Interviewer: The target is an SMI1/KNR4 family protein from Pseudomonas.

Target sequence: MQLPDAYVQMLNSADGFSLQNGVILYSSSELVERNKTLEVDKYASAYLAIGDDSGGRSIMLPLAGKGVYLVDQGSMDSDEFKRIGMSLTDWITDGCVI

Starting antibody Fv, each chain numbered sequentially: VH: EVQLQQSGPELVKPGASVKISCKTSGYTFTDYIMYWVKQSLGKSLEWIGGNDPETGATTYKQFFKGKATLTVDKSSSTAYMELRSLTSEDSAVYYCARPQFTPDETEAFWGQGTSVTVSS VL: DIVMTQSQKFMSTSVGDRVSVTCKSSQNVKKYLAWYQQKPGQSPKALIYSASKRFSGVPDHFTGSGSGTDFTLTISNVQSADLAEYFCQQYSSLPLTFGGGTKLEIK

Predicted complex (target, then binder):
Amino acid sequence: MQLPDAYVQMLNSADGFSLQNGVILYSSSELVERNKTLEVDKYASAYLAIGDDSGGRSIMLPLAGKGVYLVDQGSMDSDEFKRIGMSLTDWITDGCVI
Amino acid sequence: EVQLQQSGPELVKPGASVKISCKTSGYTFTDYIMYWVKQSLGKSLEWIGGNDPETGATTYKQFFKGKATLTVDKSSSTAYMELRSLTSEDSAVYYCARPQFTPDETEAFWGQGTSVTVSS
Amino acid sequence: DIVMTQSQKFMSTSVGDRVSVTCKSSQNVKKYLAWYQQKPGQSPKALIYSASKRFSGVPDHFTGSGSGTDFTLTISNVQSADLAEYFCQQYSSLPLTFGGGTKLEIK
């Protein structure tokens, strides 16, 4: 699996972290297991789950585009994705607002 | 109005290099990945790769690694593709494109194409 | 790489007809499929994304359907302006890949 380069750059700077607003960004050691557990390849293969909100919603990145998206884990369907950031860099700089 | 304006046609000799420009306007250049596509005469479209102008990151189809180099100039909102060591098999129309395969994007834009003809 | 196959290279139709352009992927691409229109001498124009959703400004006589491996672009009430080549493209995984195209001719 080829990861978005912006995400690789983030992992190299900070390999996973948690924020006080409940956002968790997965470490490189967790990434594969989390995407397998959520069955992302089965339900949203054009995307990568990079974190969650600690409240049953996943934070998703597109593999072939830009943006940061939020989706209910019980409905892992790209039609239900809501954009929460224009790019990963912008979203992190803005404080990972949900 | 979004526009992707590509540089003009190129007639070049084998072994040379060419650099195609794609000047953008009407949107924030760094918000979208720029993709490049090859179309040989009478043939389908072939994805070459993409460049994220925000980070400088590039992705290439394996075949085009070493053939194509994708760069951007943020200050001029211009994307570039350099093709090196040209052969007759590189003769094609090359497009820059801003496709967006995300659930909230309902528009995609293509440049007008740049014809590259490699002949002796 | 995922191979996209459009088995009909040419189709001929008349104004007012209904025509279906088919596309088959070598692997399951779910709904991550787009359709493009390319008129003679022009660059491609995006018609459909997510298998069935129209891009902004695309007329509603273009309808996309299918999921998984079998996809159809239906053009109802064909107009002379629909003379073009139509390509499918998957974006489920990299590298992005296109079908071979279907040229629609109007009698």

All structures and binding effects here are computed predictions, not laboratory measurements.

What does the first step, S to D at position 92 of the light chain, do?

Designer: It is expected to make little difference. In CDR-L3, either side chain hydrogen bonds to the target's S45, so the added charge seems tolerated without bringing an advantage. The starting design remains the parent sequence.

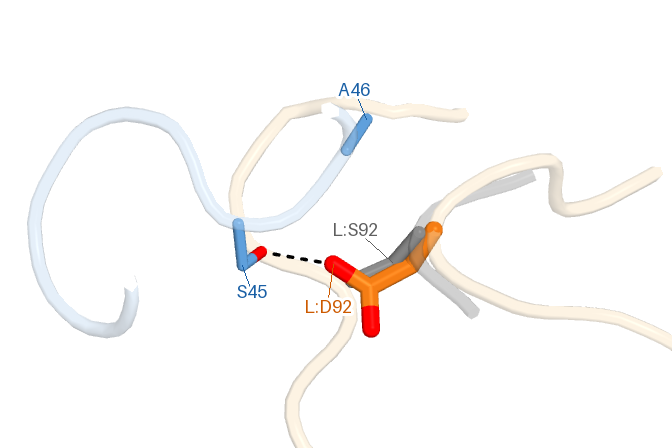
Light S92D beside target S45 and A46, with the old side chain gray, the new one orange and target residues blue. In every panel, a dashed line is a polar contact in that particular model; a bond that most other predictions lack is treated as absent in the text.

Interviewer: What about D to I at heavy position 52, with S to F at light position 92?

Designer: This pair is expected to hurt. Heavy D52, in CDR-H2, forms a salt bridge with the target's K66, and light S92 hydrogen bonds to target S45. Hydrophobic replacements can supply neither bond, a plausible cause, but the model cannot place the variant reliably and neither mutation can be singled out.

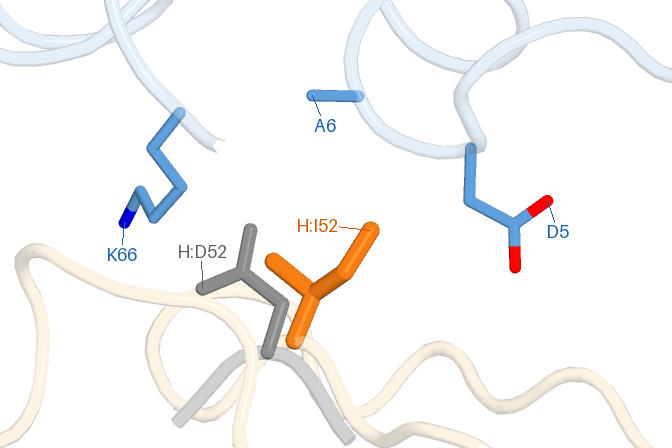
Heavy D52I laid onto the earlier design's pose, near target D5, A6 and K66.

Interviewer: And T to I at heavy position 58, with K to Y at light position 30?

Designer: Predicted binding stays about level. Heavy position 58 only grazes the target's D5 either way. In CDR-L1, the tyrosine keeps the lysine's hydrogen bond to the backbone of target D41 and its contact with K42, adding packing against D41 and S45. Light Y32, however, loses touch with target Y47. Neither mutation is kept.

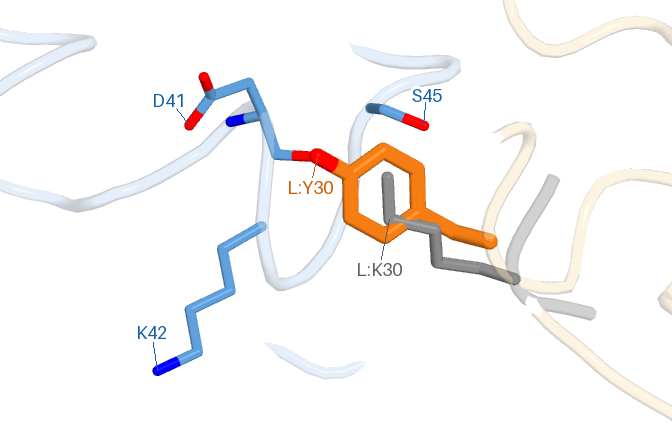
Light K30Y with target D41, K42 and S45.

Interviewer: How does T to A at heavy position 55 fare?

Designer: No real change is expected. This CDR-H2 threonine just brushes the target's Q9 and T89, and alanine makes no lasting contact, so there is apparently little to lose. The parent sequence stands.

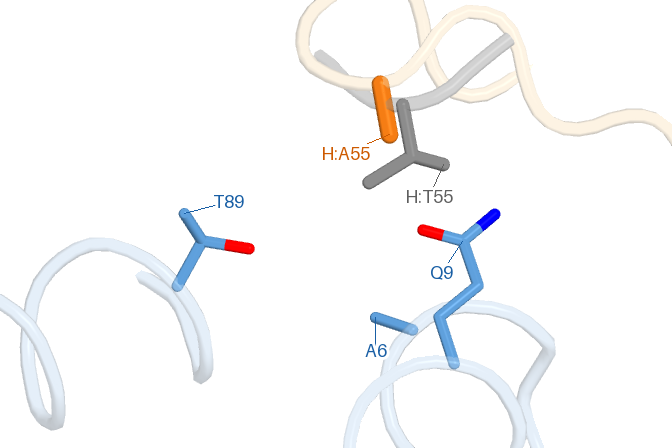
Heavy T55A near target A6, Q9 and T89.

Interviewer: Suppose we change D to G at heavy position 31.

Designer: That also looks neutral in the predictions. The CDR-H1 aspartate rests against the target's M86 but lies near D90, another negative charge. Glycine removes both the packing and the repulsion, which may cancel out, and heavy F101 loses its backbone hydrogen bond to target Y47. The aspartate stays.

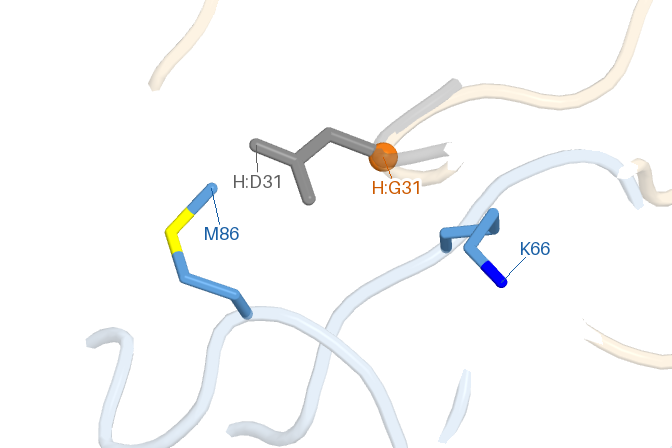
Heavy D31G with target K66 and M86.

Interviewer: What happens with I to T at heavy position 33 and K to G at light position 30?

Designer: Together they are expected to help, and both enter the parent sequence. Each shrinks a side chain. Heavy position 33 goes from packing against the target's G65 and K66 to skimming them, while light position 30 gives up target D41 and K42 and only brushes S45. Heavy Y35 shifts its hydrogen bond from the backbone of target A64 to that of G65, and light Y91 gains contact with target A46. Less bulk may let the loops settle better, though the credit cannot be divided.

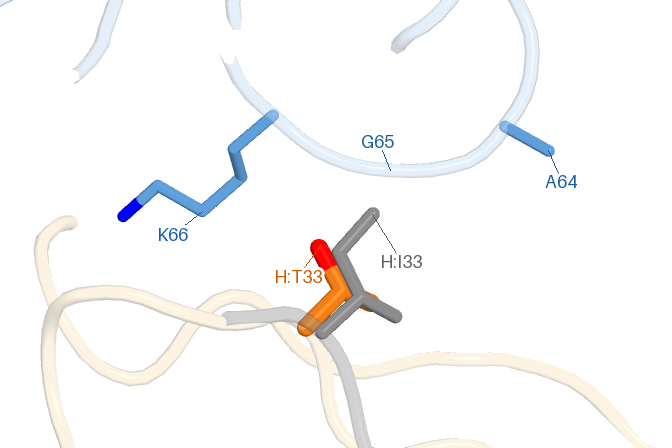
Heavy I33T beside target A64, G65 and K66.

Interviewer: Take P to K at heavy position 103.

Designer: It is expected to hurt badly. This CDR-H3 proline lies against the target's Y69, and with lysine there is no dependable model of the complex. Proline restrains the backbone and offers a compact nonpolar ring, which a flexible, charged side chain probably cannot replace.

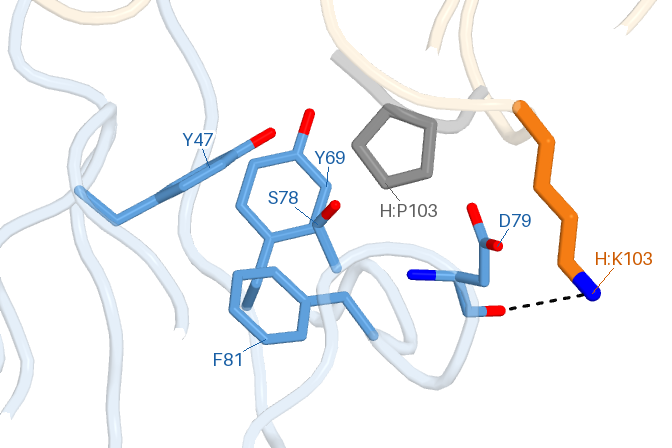
Heavy P103K among target Y47, Y69, S78, D79 and F81.

Interviewer: What of D to F at heavy position 31, P to M at heavy position 99 and V to R at light position 29?

Designer: The combination is expected to help, and becomes the parent sequence. Heavy F31 contacts the target's M86 as aspartate does, but an aromatic ring is chemically a better partner for methionine. Heavy position 99 has no persistent target contact before or after, and light position 29 still only grazes target S45.

Elsewhere, heavy Q100 gains a hydrogen bond to target Y69, heavy T102 meets target Y47, and light S50 bonds to target D79. Some contacts go, including that of heavy P103 with target Y69 and the bond from light S92 to target S45. The benefit could come from any of the mutations, perhaps through loop shape.

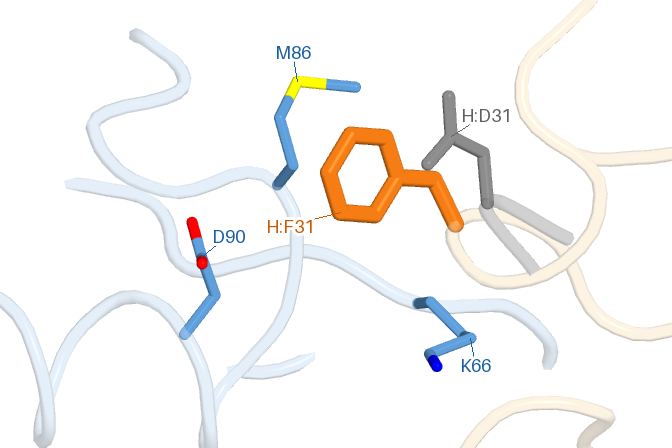
Heavy D31F with target K66, M86 and D90.

Interviewer: And F to D at heavy position 31, T to A at heavy position 33 and R to V at light position 29?

Designer: These are expected to hurt, so the parent sequence holds. The mutated positions touch the same target residues as before, which explains little. Farther off, light S50 and K53 lose contacts with target D79, and heavy P103 leaves target F81, despite some gains elsewhere. The result suggests that heavy M99 is not enough by itself, but the new alanine clouds that reading.

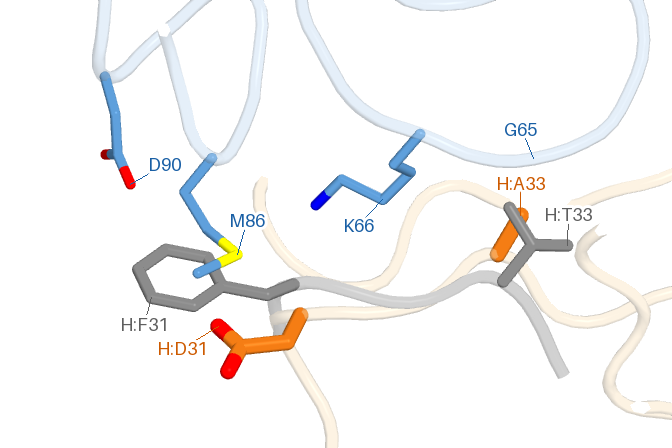
Heavy F31D and T33A near target G65, K66, M86 and D90.

Interviewer: Consider Q to E at heavy position 100, with K to I at light position 31 and Y to F at light position 32.

Designer: Predicted binding suffers greatly, and no trustworthy pose emerges. In the parent sequence, heavy Q100 hydrogen bonds to the target's Y69 and the backbone of K66. Light K31 forms salt bridges with target D77 and D79, and light Y32 bonds to target S78. The mutations remove a donor amide, a positive charge and a hydroxyl at once, and any of those losses could matter.

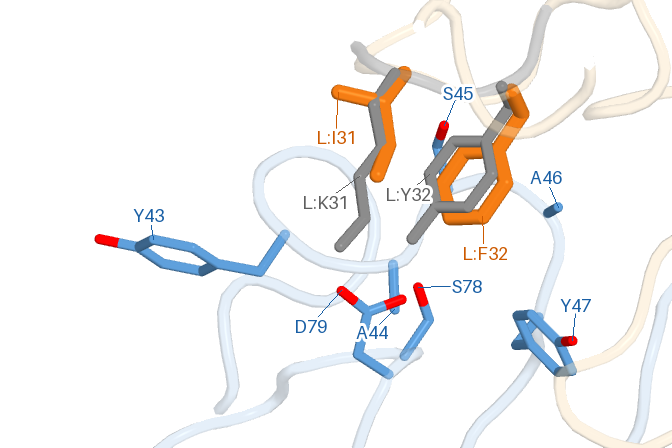
Light Y32F and K31I beside target Y43 through Y47, S78 and D79.

Interviewer: How about P to R at heavy position 103?

Designer: Expect it to hurt a great deal. Arginine trades the proline's packing against the target's F81 for a hydrogen bond to the backbone of D79. Next door, heavy T102 loses target Y47, and heavy D104 loses both its bond and its packing with target Y69. As with lysine, a long, charged residue seems to disturb the way CDR-H3 meets this aromatic patch.

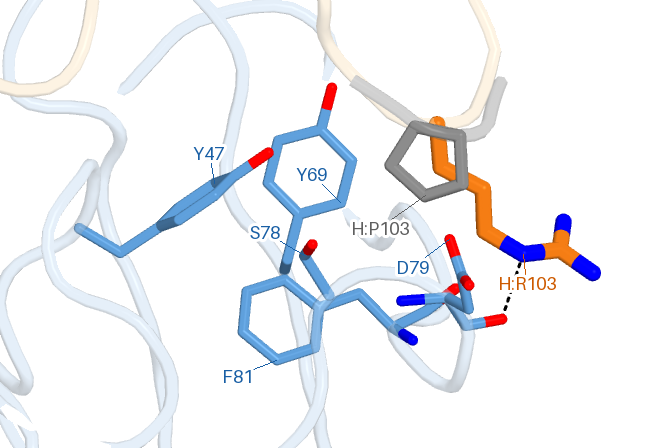
Heavy P103R among target Y47, Y69, S78, D79 and F81.

Interviewer: What does T to Y at heavy position 102 bring?

Designer: This mutation is expected to hurt severely. Threonine fits against the target's Y47, P62 and Y69, and hydrogen bonds to Y69. Tyrosine gives up that bond and the Y47 contact, reaching instead to the backbone of target A64 and K66. Heavy T30 and Q100 both lose their bonds to target K66, so the larger ring appears to make its contacts at the expense of existing ones.

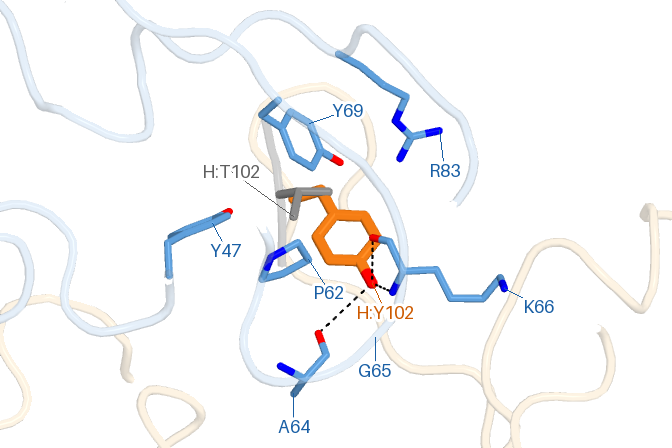
Heavy T102Y with target Y47, P62, A64, G65, K66, Y69 and R83.

Interviewer: And on the light chain, K to G at position 31 with Y to F at position 32?

Designer: The model expects them to hurt considerably. Glycine abandons the salt bridges to the target's D77 and D79. Phenylalanine still lies along target A44, S45 and A46, and reaches Y47, but cannot hydrogen bond to S78. Light K53 also loses packing with target D79, and light L94 its backbone bond to target Q2. Ring packing alone seems insufficient here, though the lysine and the hydroxyl are never removed separately.

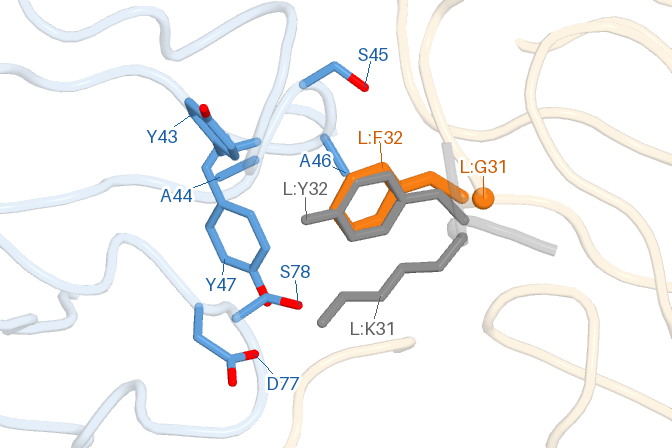
Light Y32F and K31G beside target Y43 through Y47, D77 and S78.

Interviewer: What follows from E to R at heavy position 105 and S to R at light position 93?

Designer: They are expected to hurt by a wide margin. Heavy E105 forms a salt bridge with the target's R83, whereas arginine puts positive charge against positive charge. Light R93 gains a salt bridge to target D41, where serine merely brushes Q2, but the bonds from heavy Q100 to target Y69 and light S50 to target D79 disappear. The charge reversal is the likelier culprit, although it is not isolated.

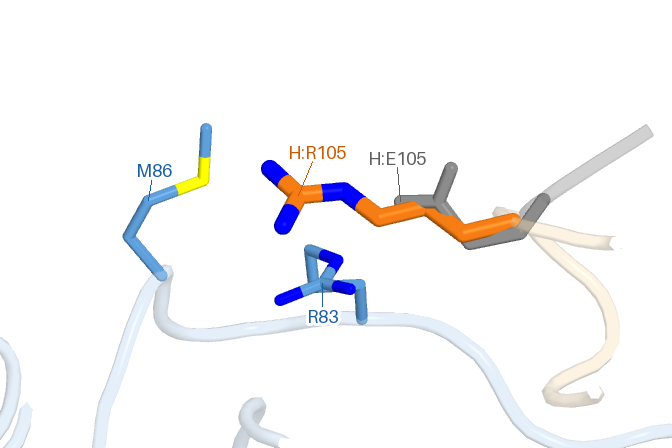
Heavy E105R near target R83 and M86.

Interviewer: Take T to I at heavy position 102, with S to Y at light position 92.

Designer: Here too the mutations are expected to hurt heavily. Isoleucine still touches the target's Y69 but loses Y47, P62 and the hydrogen bond, and heavy D104 also stops bonding to target Y69. Light Y92 contacts only target S45, where serine also reaches A46. It may share the blame, but both replacements of heavy T102 point to a need for a small side chain with a hydroxyl.

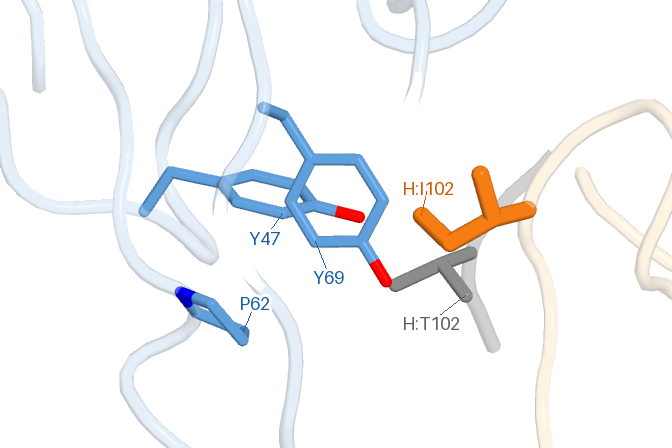
Heavy T102I with target Y47, P62 and Y69.

Interviewer: What about T to R at heavy position 59?

Designer: It is expected to help, and is kept. This CDR-H2 threonine hydrogen bonds to the target's D5, in a helix near the N terminus. Arginine packs against D5, forms a salt bridge with it and reaches the backbone of target L3. Its length and charge seem well matched to the site, and here the gain belongs to a single mutation.

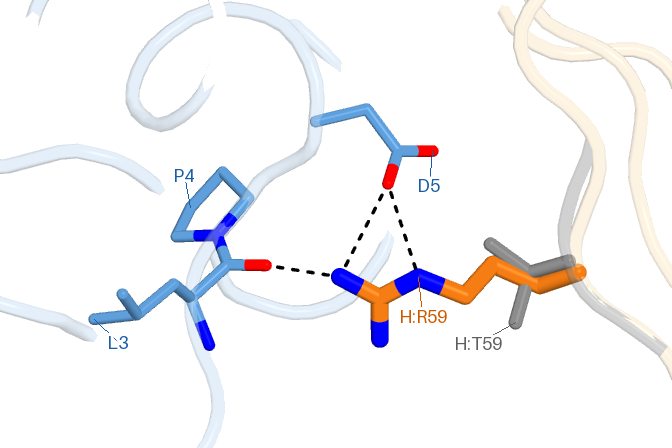
Heavy T59R beside target L3, P4 and D5.

Interviewer: Which design comes out best overall?

Designer: The one from that step, predicted to bind far better than the start, with a confidently modelled interface. It carries heavy D31F, I33T, T59R and P99M, and light V29R and K30G.

Its sequence is: VH: EVQLQQSGPELVKPGASVKISCKTSGYTFTFYTMYWVKQSLGKSLEWIGGNDPETGATRYKQFFKGKATLTVDKSSSTAYMELRSLTSEDSAVYYCARMQFTPDETEAFWGQGTSVTVSS VL: DIVMTQSQKFMSTSVGDRVSVTCKSSQNRGKYLAWYQQKPGQSPKALIYSASKRFSGVPDHFTGSGSGTDFTLTISNVQSADLAEYFCQQYSSLPLTFGGGTKLEIK

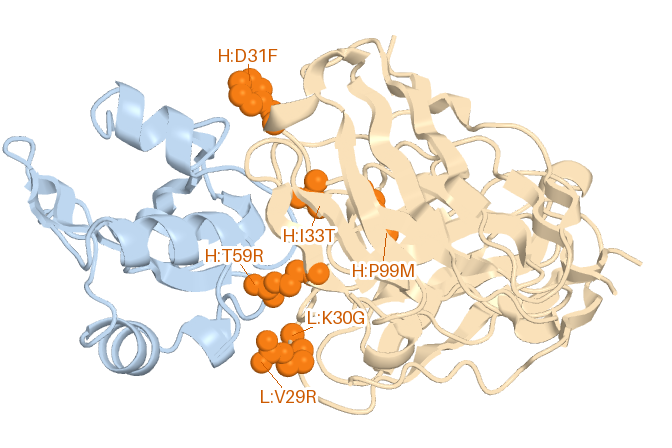
The final complex, with the target pale blue, the binder pale orange and side chains that differ from the start as orange spheres.

Interviewer: So what does this target want from a binder?

Designer: The predictions favor a closely fitted CDR-H3 on the target's Y47, P62, Y69 and F81, with a donor amide at heavy 100, a small hydroxyl side chain at heavy 102 and proline at heavy 103.

Around it, they favor complementary charges. Acidic heavy D52 and E54 meet target K66, and heavy D104 and E105 meet target R83. Basic heavy R59 pairs with target D5, light K31 and K53 with the D77 and D79 patch, and, in the final model, light R29 with target D41. Light Y32 supplies a ring along target A44 to A46 and a hydroxyl for S78. An aromatic residue at heavy 31 and smaller ones at heavy 33 and light 30 are favored too, though only as parts of combinations.

They argue against bulk at heavy 102, long basic side chains at heavy 103, positive charge facing target R83, and stripping away the polar partners of target K66 or D77 to D79, even when a mutation makes new contacts of its own.